# Nanobody mutations against an ArsR family regulator

Target, an ArsR family DNA-binding transcriptional regulator from Verrucomicrobiota: MKQYEHPELDSVDIANVLQALADPCRLQIVRHLLESPEQEFACNEFPIEGAKATRSHHFQILRGAGIIRTRVDGTKCMTSLRREELDQRFPGLVAFLTQSAASPASV

Starting nanobody: QVQLQESGGGLVQAGGSLRLSCAASGNISSFLLMGWYRQAPGKEREFVAGILQGRLIYADSVKGRFTISRDNAKNTVYLQMNSLKPEDTAVYYCAALGRSDMTFYWGQGTQVTVSS

The site is a largely hydrophobic, helical surface that includes target I14, L18, L21, A22, L27 and F96, with R31 alongside. The nanobody meets it with all three CDRs and framework residues such as Y37 and F47. Numbering is sequential along each chain, not by an antibody scheme, and all mutations are in the nanobody.

All structures and changes in binding here come from computation, not experiment. Each mutant is built on, and compared with, the best design so far.

## R99->Q and F104->G

In CDR3, R99 lies against target F96 and makes a backbone hydrogen bond with target S100, while F104 rests on target L21, A22 and L27. The modelled interface deteriorates sharply, and no reliable pose emerges. Glycine probably leaves that hydrophobic patch uncovered, though either mutation could contribute.

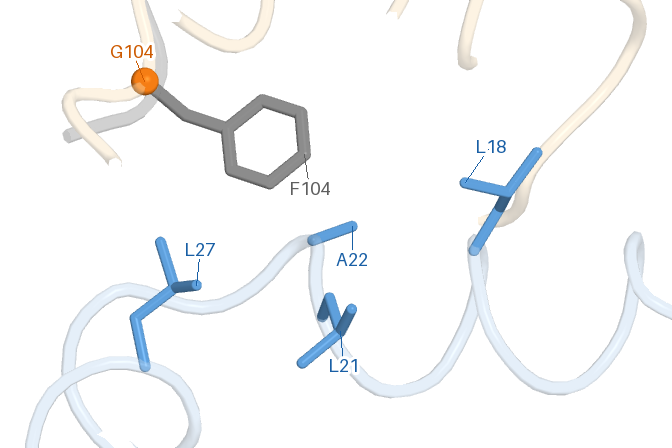
F104->G near target L18, L21, A22 and L27, with the old side chain gray, the new one orange and target residues blue. These views use one predicted model apiece and draw its polar contacts as dashes; some don't hold up in repeat predictions, and the text doesn't count them.

## L97->F

L97 in CDR3 has no consistent contact with the target. The modelled interaction gets stronger, and F97 is carried forward. The ring meets target L27, L97 and S100, apparently filling space that leucine cannot. Neighboring CDR3 contacts also rearrange.

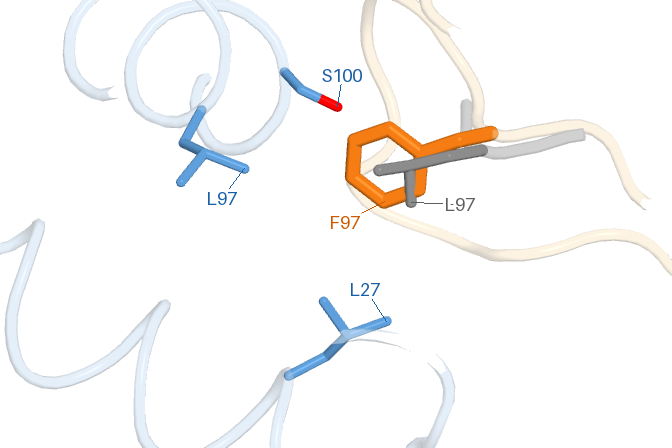
L97->F with target L27, L97 and S100.

## G98->E, M102->V and F104->V

G98 has a backbone hydrogen bond with target S100. M102 spreads across target L27, V30, R31, L34, S100 and A101, and F104 covers its patch. The calculation strongly disfavors this mutant. E98 makes no lasting contact, V102 loses target L27, V30 and L34, and V104 only grazes the surface. Both valines seem too short.

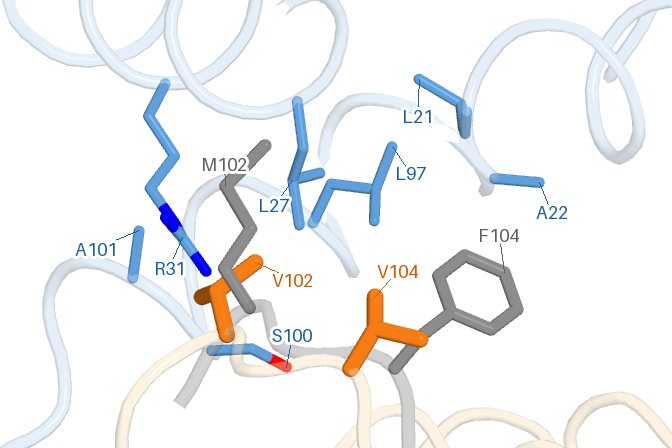
M102->V and F104->V with target L21, A22, L27 and R31.

## Y58->I

Y58 in CDR2 only brushes target A15. The modelled interface is essentially unchanged, and Y58 stays. Isoleucine makes no stable contact, suggesting a peripheral position.

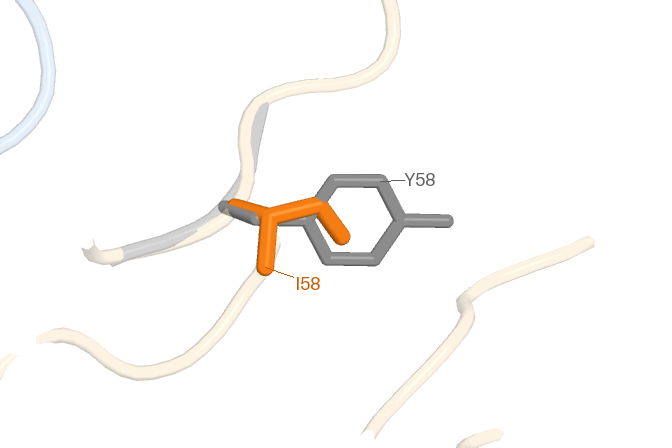
Y58->I, with no target residue close enough to draw.

## S100->V and D101->I

Nanobody S100 skims target Q99, S100, S103 and S106, while D101 has backbone hydrogen bonds with target R31 and S100. The mutant is about level by the score and is not kept. V100 hardly touches the target, and I101 trades those bonds for packing on target V107, perhaps an even exchange.

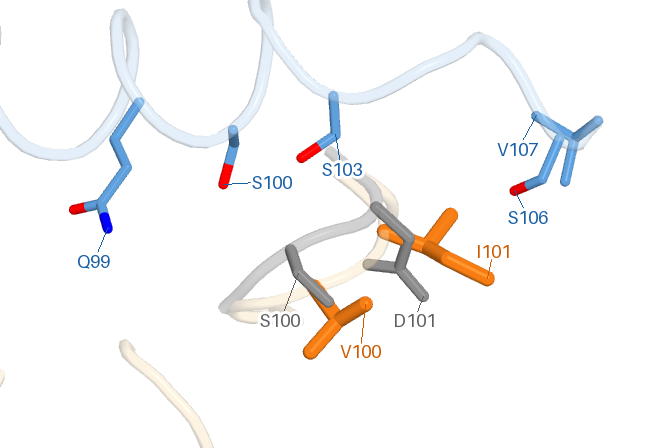
S100->V and D101->I with target S100, S103 and V107.

## L32->Y, G98->A and F104->K

L32 in CDR1 touches target F96, G98 bonds to target S100, and F104 sits on target L21, A22 and L27. The modelled interaction gets much weaker, with no dependable pose. Placing a charge on the hydrophobic patch is a plausible cause, though it is not tested alone.

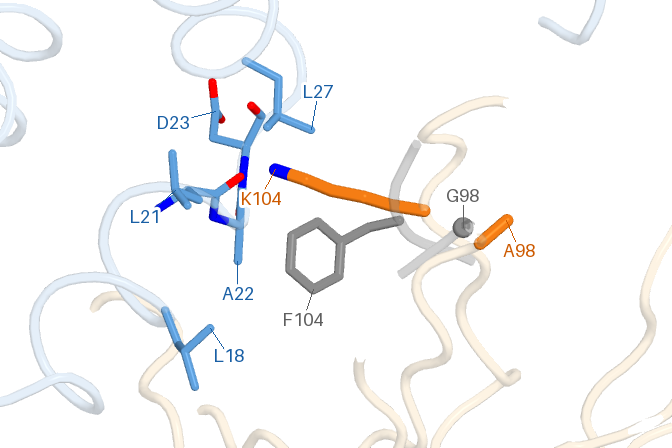
F104->K and G98->A, laid onto the earlier design's pose, with target L21, A22 and L27.

## S100->T and F104->W

Nanobody S100 has only glancing contacts, whereas F104 is seated on its patch. This mutant is far inferior by the score and cannot be placed with confidence. Since position 100 has tolerated valine, the likelier problem is that tryptophan is too bulky.

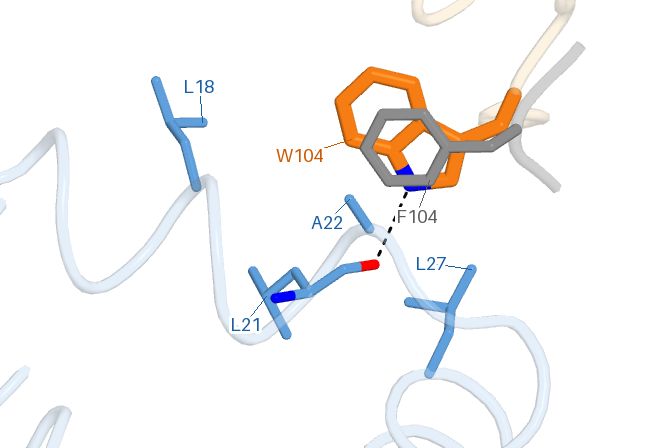
F104->W with target L18, L21, A22 and L27.

## R99->F, M102->E and Y105->S

R99 bonds backbone to backbone with target S100, M102 packs around target V30, R31 and L34, and Y105 has no regular contact. The modelled interface deteriorates greatly. F99 gains packing on target F96, Q99 and S100, and S105 stays out of contact. E102 has only a backbone hydrogen bond with target R31, and F104 loses target L27. The missing methionine packing probably outweighs the gain.

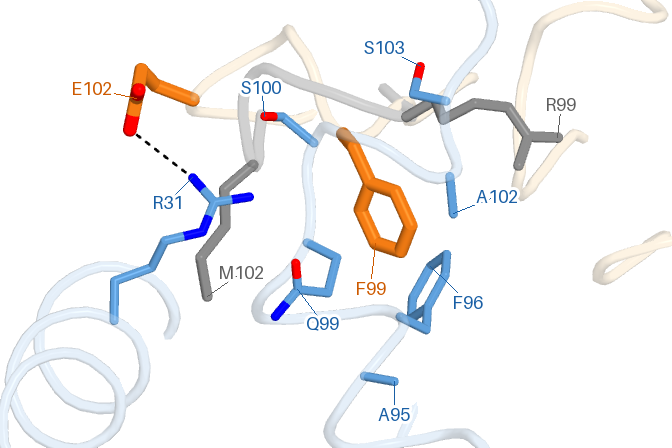
R99->F and M102->E with target R31, F96, Q99 and S100.

## L52->V, S100->K and F104->E

L52 in CDR2 contacts target I14, nanobody S100 sits at the rim, and F104 covers target L21, A22 and L27. The mutant is heavily disfavored by the calculation, which finds no convincing pose. Burying a carboxylate at 104 would be costly, although the other mutations may add to the loss.

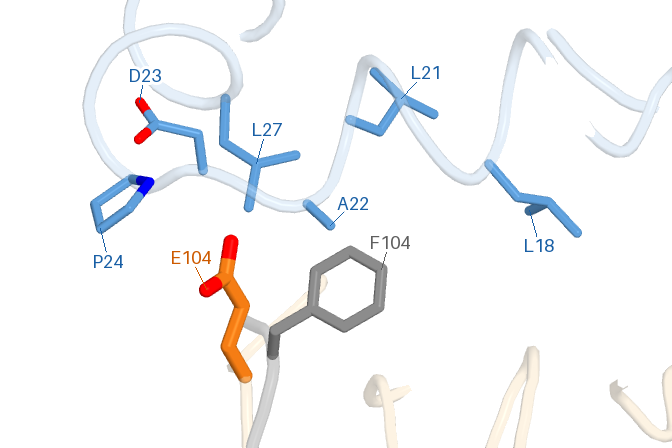
F104->E, laid onto the earlier design's pose, with target L21, A22 and L27.

## S100->D and D101->E

Nanobody S100 skims the target's C-terminal stretch, and D101 has backbone hydrogen bonds with target R31 and S100. The modelled interaction barely shifts, and neither mutation is kept. Both new residues make only light contact, so their charges probably remain in solvent.

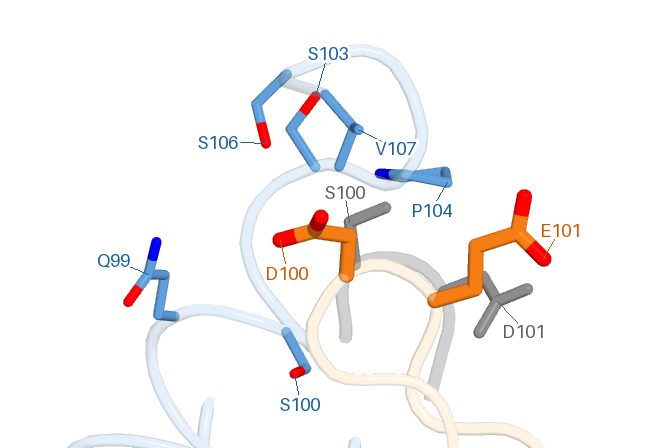
S100->D and D101->E with target S100, S103 and P104.

## L32->Y and L52->W

L32 leans on target F96, and L52 on target I14. The modelled interface improves, making this the best design so far. Y32 now also reaches target L93, and W52 adds target L18. The larger side chains likely bury more hydrophobic surface, but their shares cannot be separated.

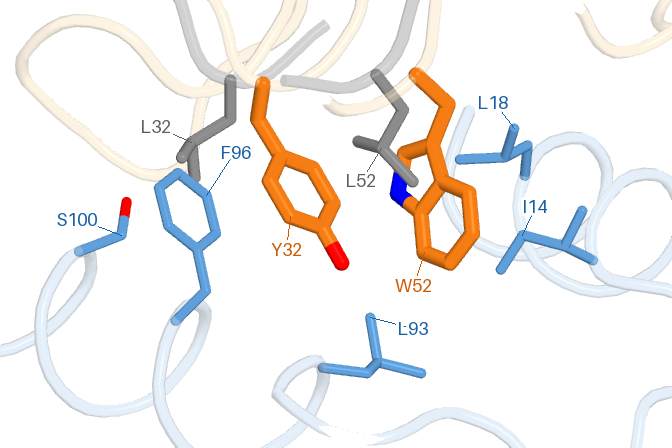
L32->Y and L52->W with target I14, L18, L93 and F96.

## S100->A and F104->V

Nanobody S100 grazes target S103 and V107, and F104 lies on its patch. The modelled interaction becomes far weaker. A100 remains marginal, while V104 scarcely reaches target L21, A22 and L27. Y32 and F97 lose packing too, suggesting that F104 helps seat the wider interface.

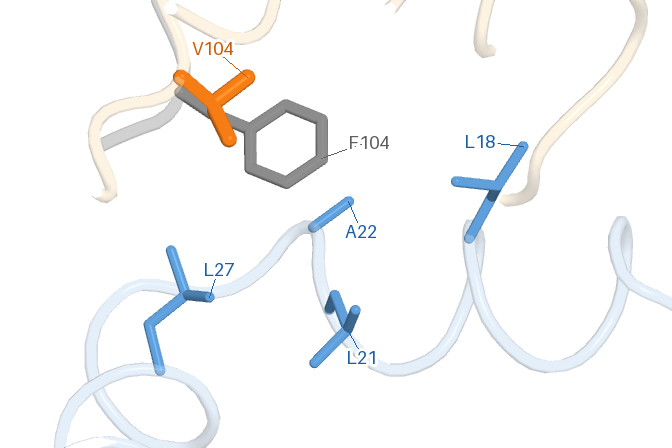
F104->V with target L18, L21, A22 and L27.

## Y32->F, L33->I and G98->N

In CDR1, Y32 contacts target L93 and F96, and L33 contacts target L18. G98 just brushes target F96. By the score, the mutant is markedly inferior. F32 loses target L93, I33 shifts to target F96, N98 has no persistent contact, and W52 comes off target L18. Uncovering that leucine may matter, but no single cause is isolated.

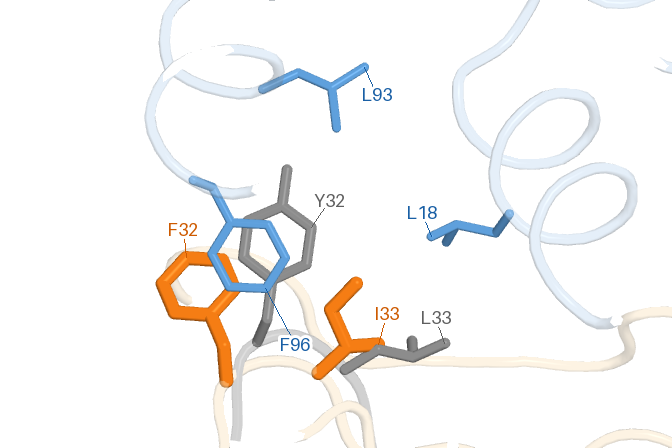
Y32->F and L33->I with target L18, L93 and F96.

## Y32->L and R99->S

Y32 spans target L93 and F96, while R99 has no stable contact in this design. The calculation disfavors the pair. L32 keeps only target F96, and S99 makes faint contacts. This fits a benefit from tyrosine's reach, though R99->S may contribute.

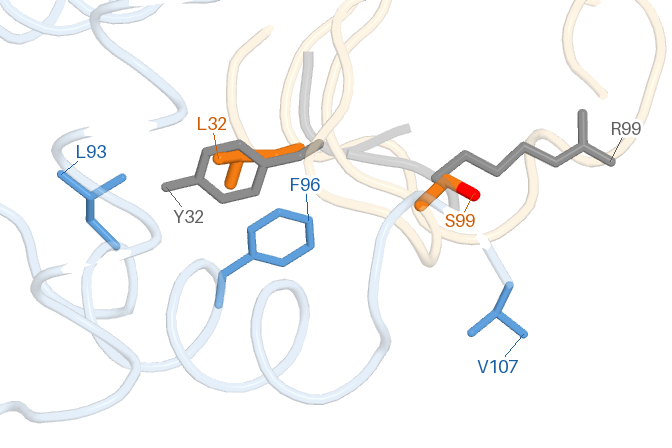
Y32->L and R99->S with target L93, F96 and V107.

## W52->M, Y58->D and D101->N

W52 covers target I14 and L18, Y58 brushes target A15, and D101 lightly touches target S100 and P104. The mutant is superior by the score, and all three mutations carry forward. M52 and D58 keep their predecessors' contacts. N101 hydrogen-bonds to target R31, makes backbone bonds with target S100 and S103, and packs on target A105. R99 also regains target F96. The neutral amide may suit this polar edge better than a carboxylate, although it is not tested alone.

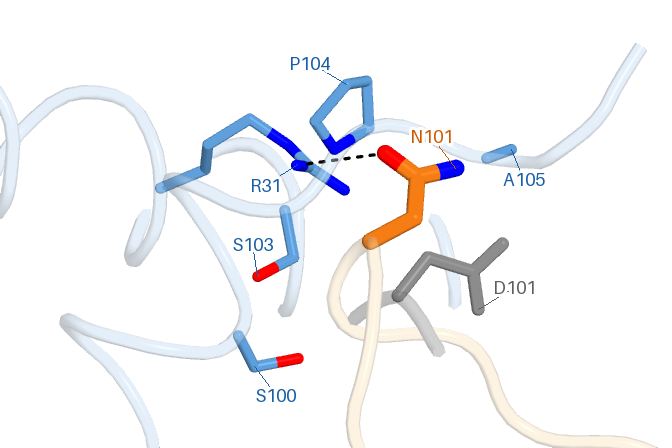
D101->N with target R31, S100, S103, P104 and A105.

## N101->D, M102->P and F104->Y

N101 holds that hydrogen-bond network, M102 packs around target V30, R31 and L34, and F104 covers its patch. The modelled interface deteriorates severely. D101 forms a salt bridge with target R31 but loses the network, and P102 moves to target F96, L97 and S100. Y104 hydrogen-bonds to the backbone of target L18 but leaves target L27. The new polar contacts apparently cannot offset these losses.

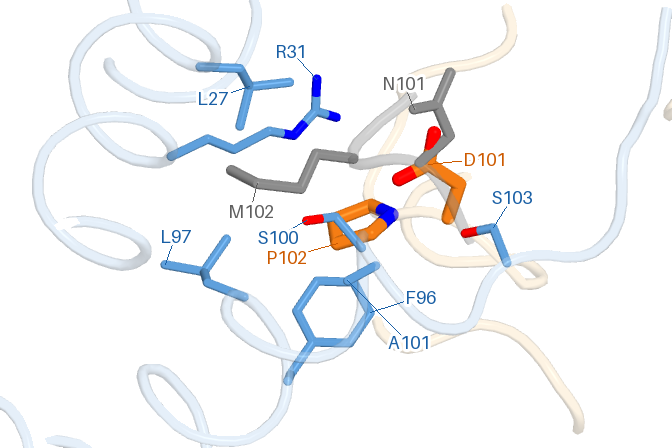
N101->D and M102->P with target R31, F96, L97 and S100.

## I57->Y

I57 in CDR2 rests on target I14 and A15. The modelled interaction gets weaker. Tyrosine retains only target I14, so a compact, branched side chain seems to fit better here.

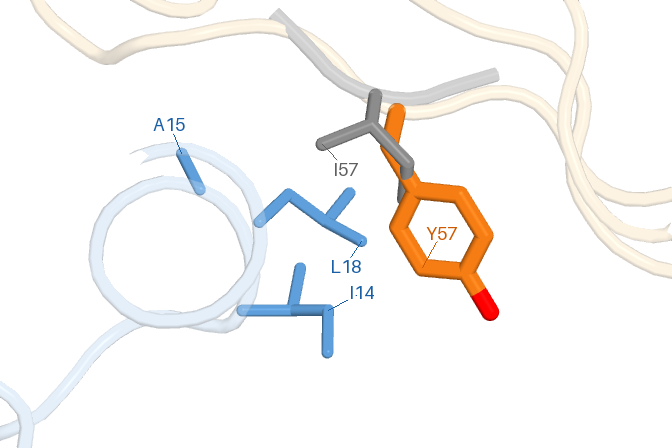
I57->Y with target I14, A15 and L18.

## D58->V

D58 makes slight contact with target A15. The calculation has no real preference, and D58 stays. Valine has no consistent contact, again pointing to a tolerant position.

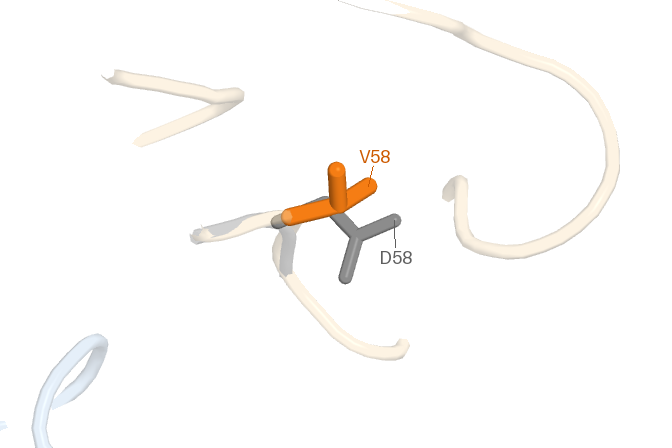
D58->V, with no target residue near enough to show.

## F97->W

F97 now sits against target F96 and L97. The modelled interaction is about as strong as before, and F97 is retained. Tryptophan adds target L18 and L21, but the contacts do not explain why this brings no gain.

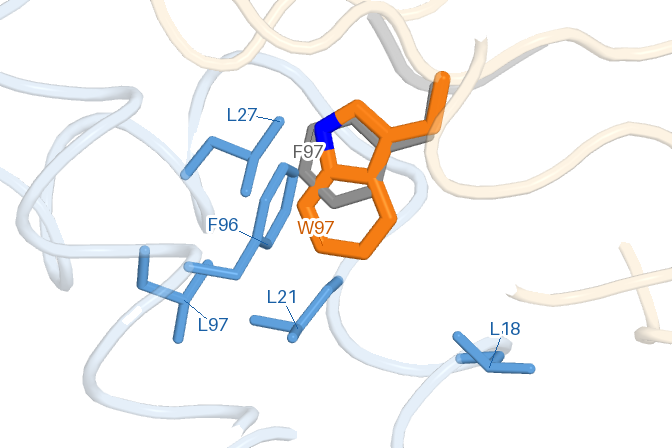
F97->W with target L18, L21, L27, F96 and L97.

## The resulting design

The best design overall carries L32->Y, L52->M, Y58->D, L97->F and D101->N. It is far superior to the start by the score, and its interface is predicted with confidence.

Final nanobody: QVQLQESGGGLVQAGGSLRLSCAASGNISSFYLMGWYRQAPGKEREFVAGIMQGRLIDADSVKGRFTISRDNAKNTVYLQMNSLKPEDTAVYYCAAFGRSNMTFYWGQGTQVTVSS

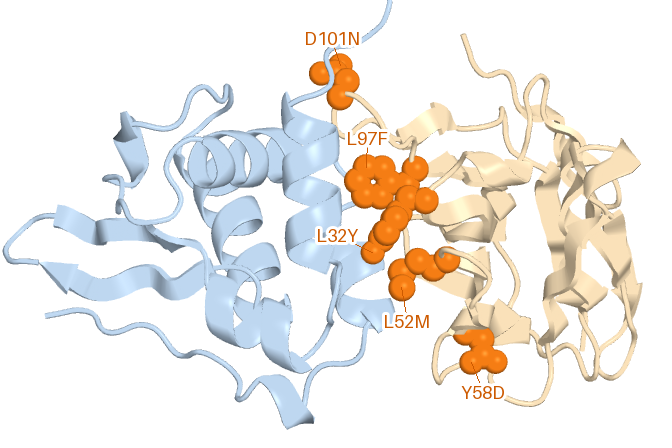
The whole final complex, with the target pale blue, the nanobody pale orange and side chains that differ from the start as orange spheres.

## What the target wants

The predictions favor close hydrophobic coverage, led by CDR3: phenylalanine at 104 on target L21, A22 and L27, a long, flexible methionine at 102 beside target V30, R31 and L34, and an aromatic ring at 97 near target F96 and L97. Every mutant altering 102 or 104 is strongly disfavored, though each carries other mutations too.

Around this core, the favored design has Y32 reaching target L93 and F96, L33 on target L18, a long hydrophobic residue at 52 spanning target I14 and L18, and I57 on target I14 and A15. N101 supplies hydrogen bonds at the edge. Framework Y37, F47 and W106, never varied here, cover the stretch from target A15 to A22. Nanobody positions 58 and 100 appear tolerant.

The predictions argue against shrinking, enlarging or adding polarity to F104, putting short or charged residues at 102, placing tyrosine at 57, and trading hydrophobic packing for an isolated polar contact.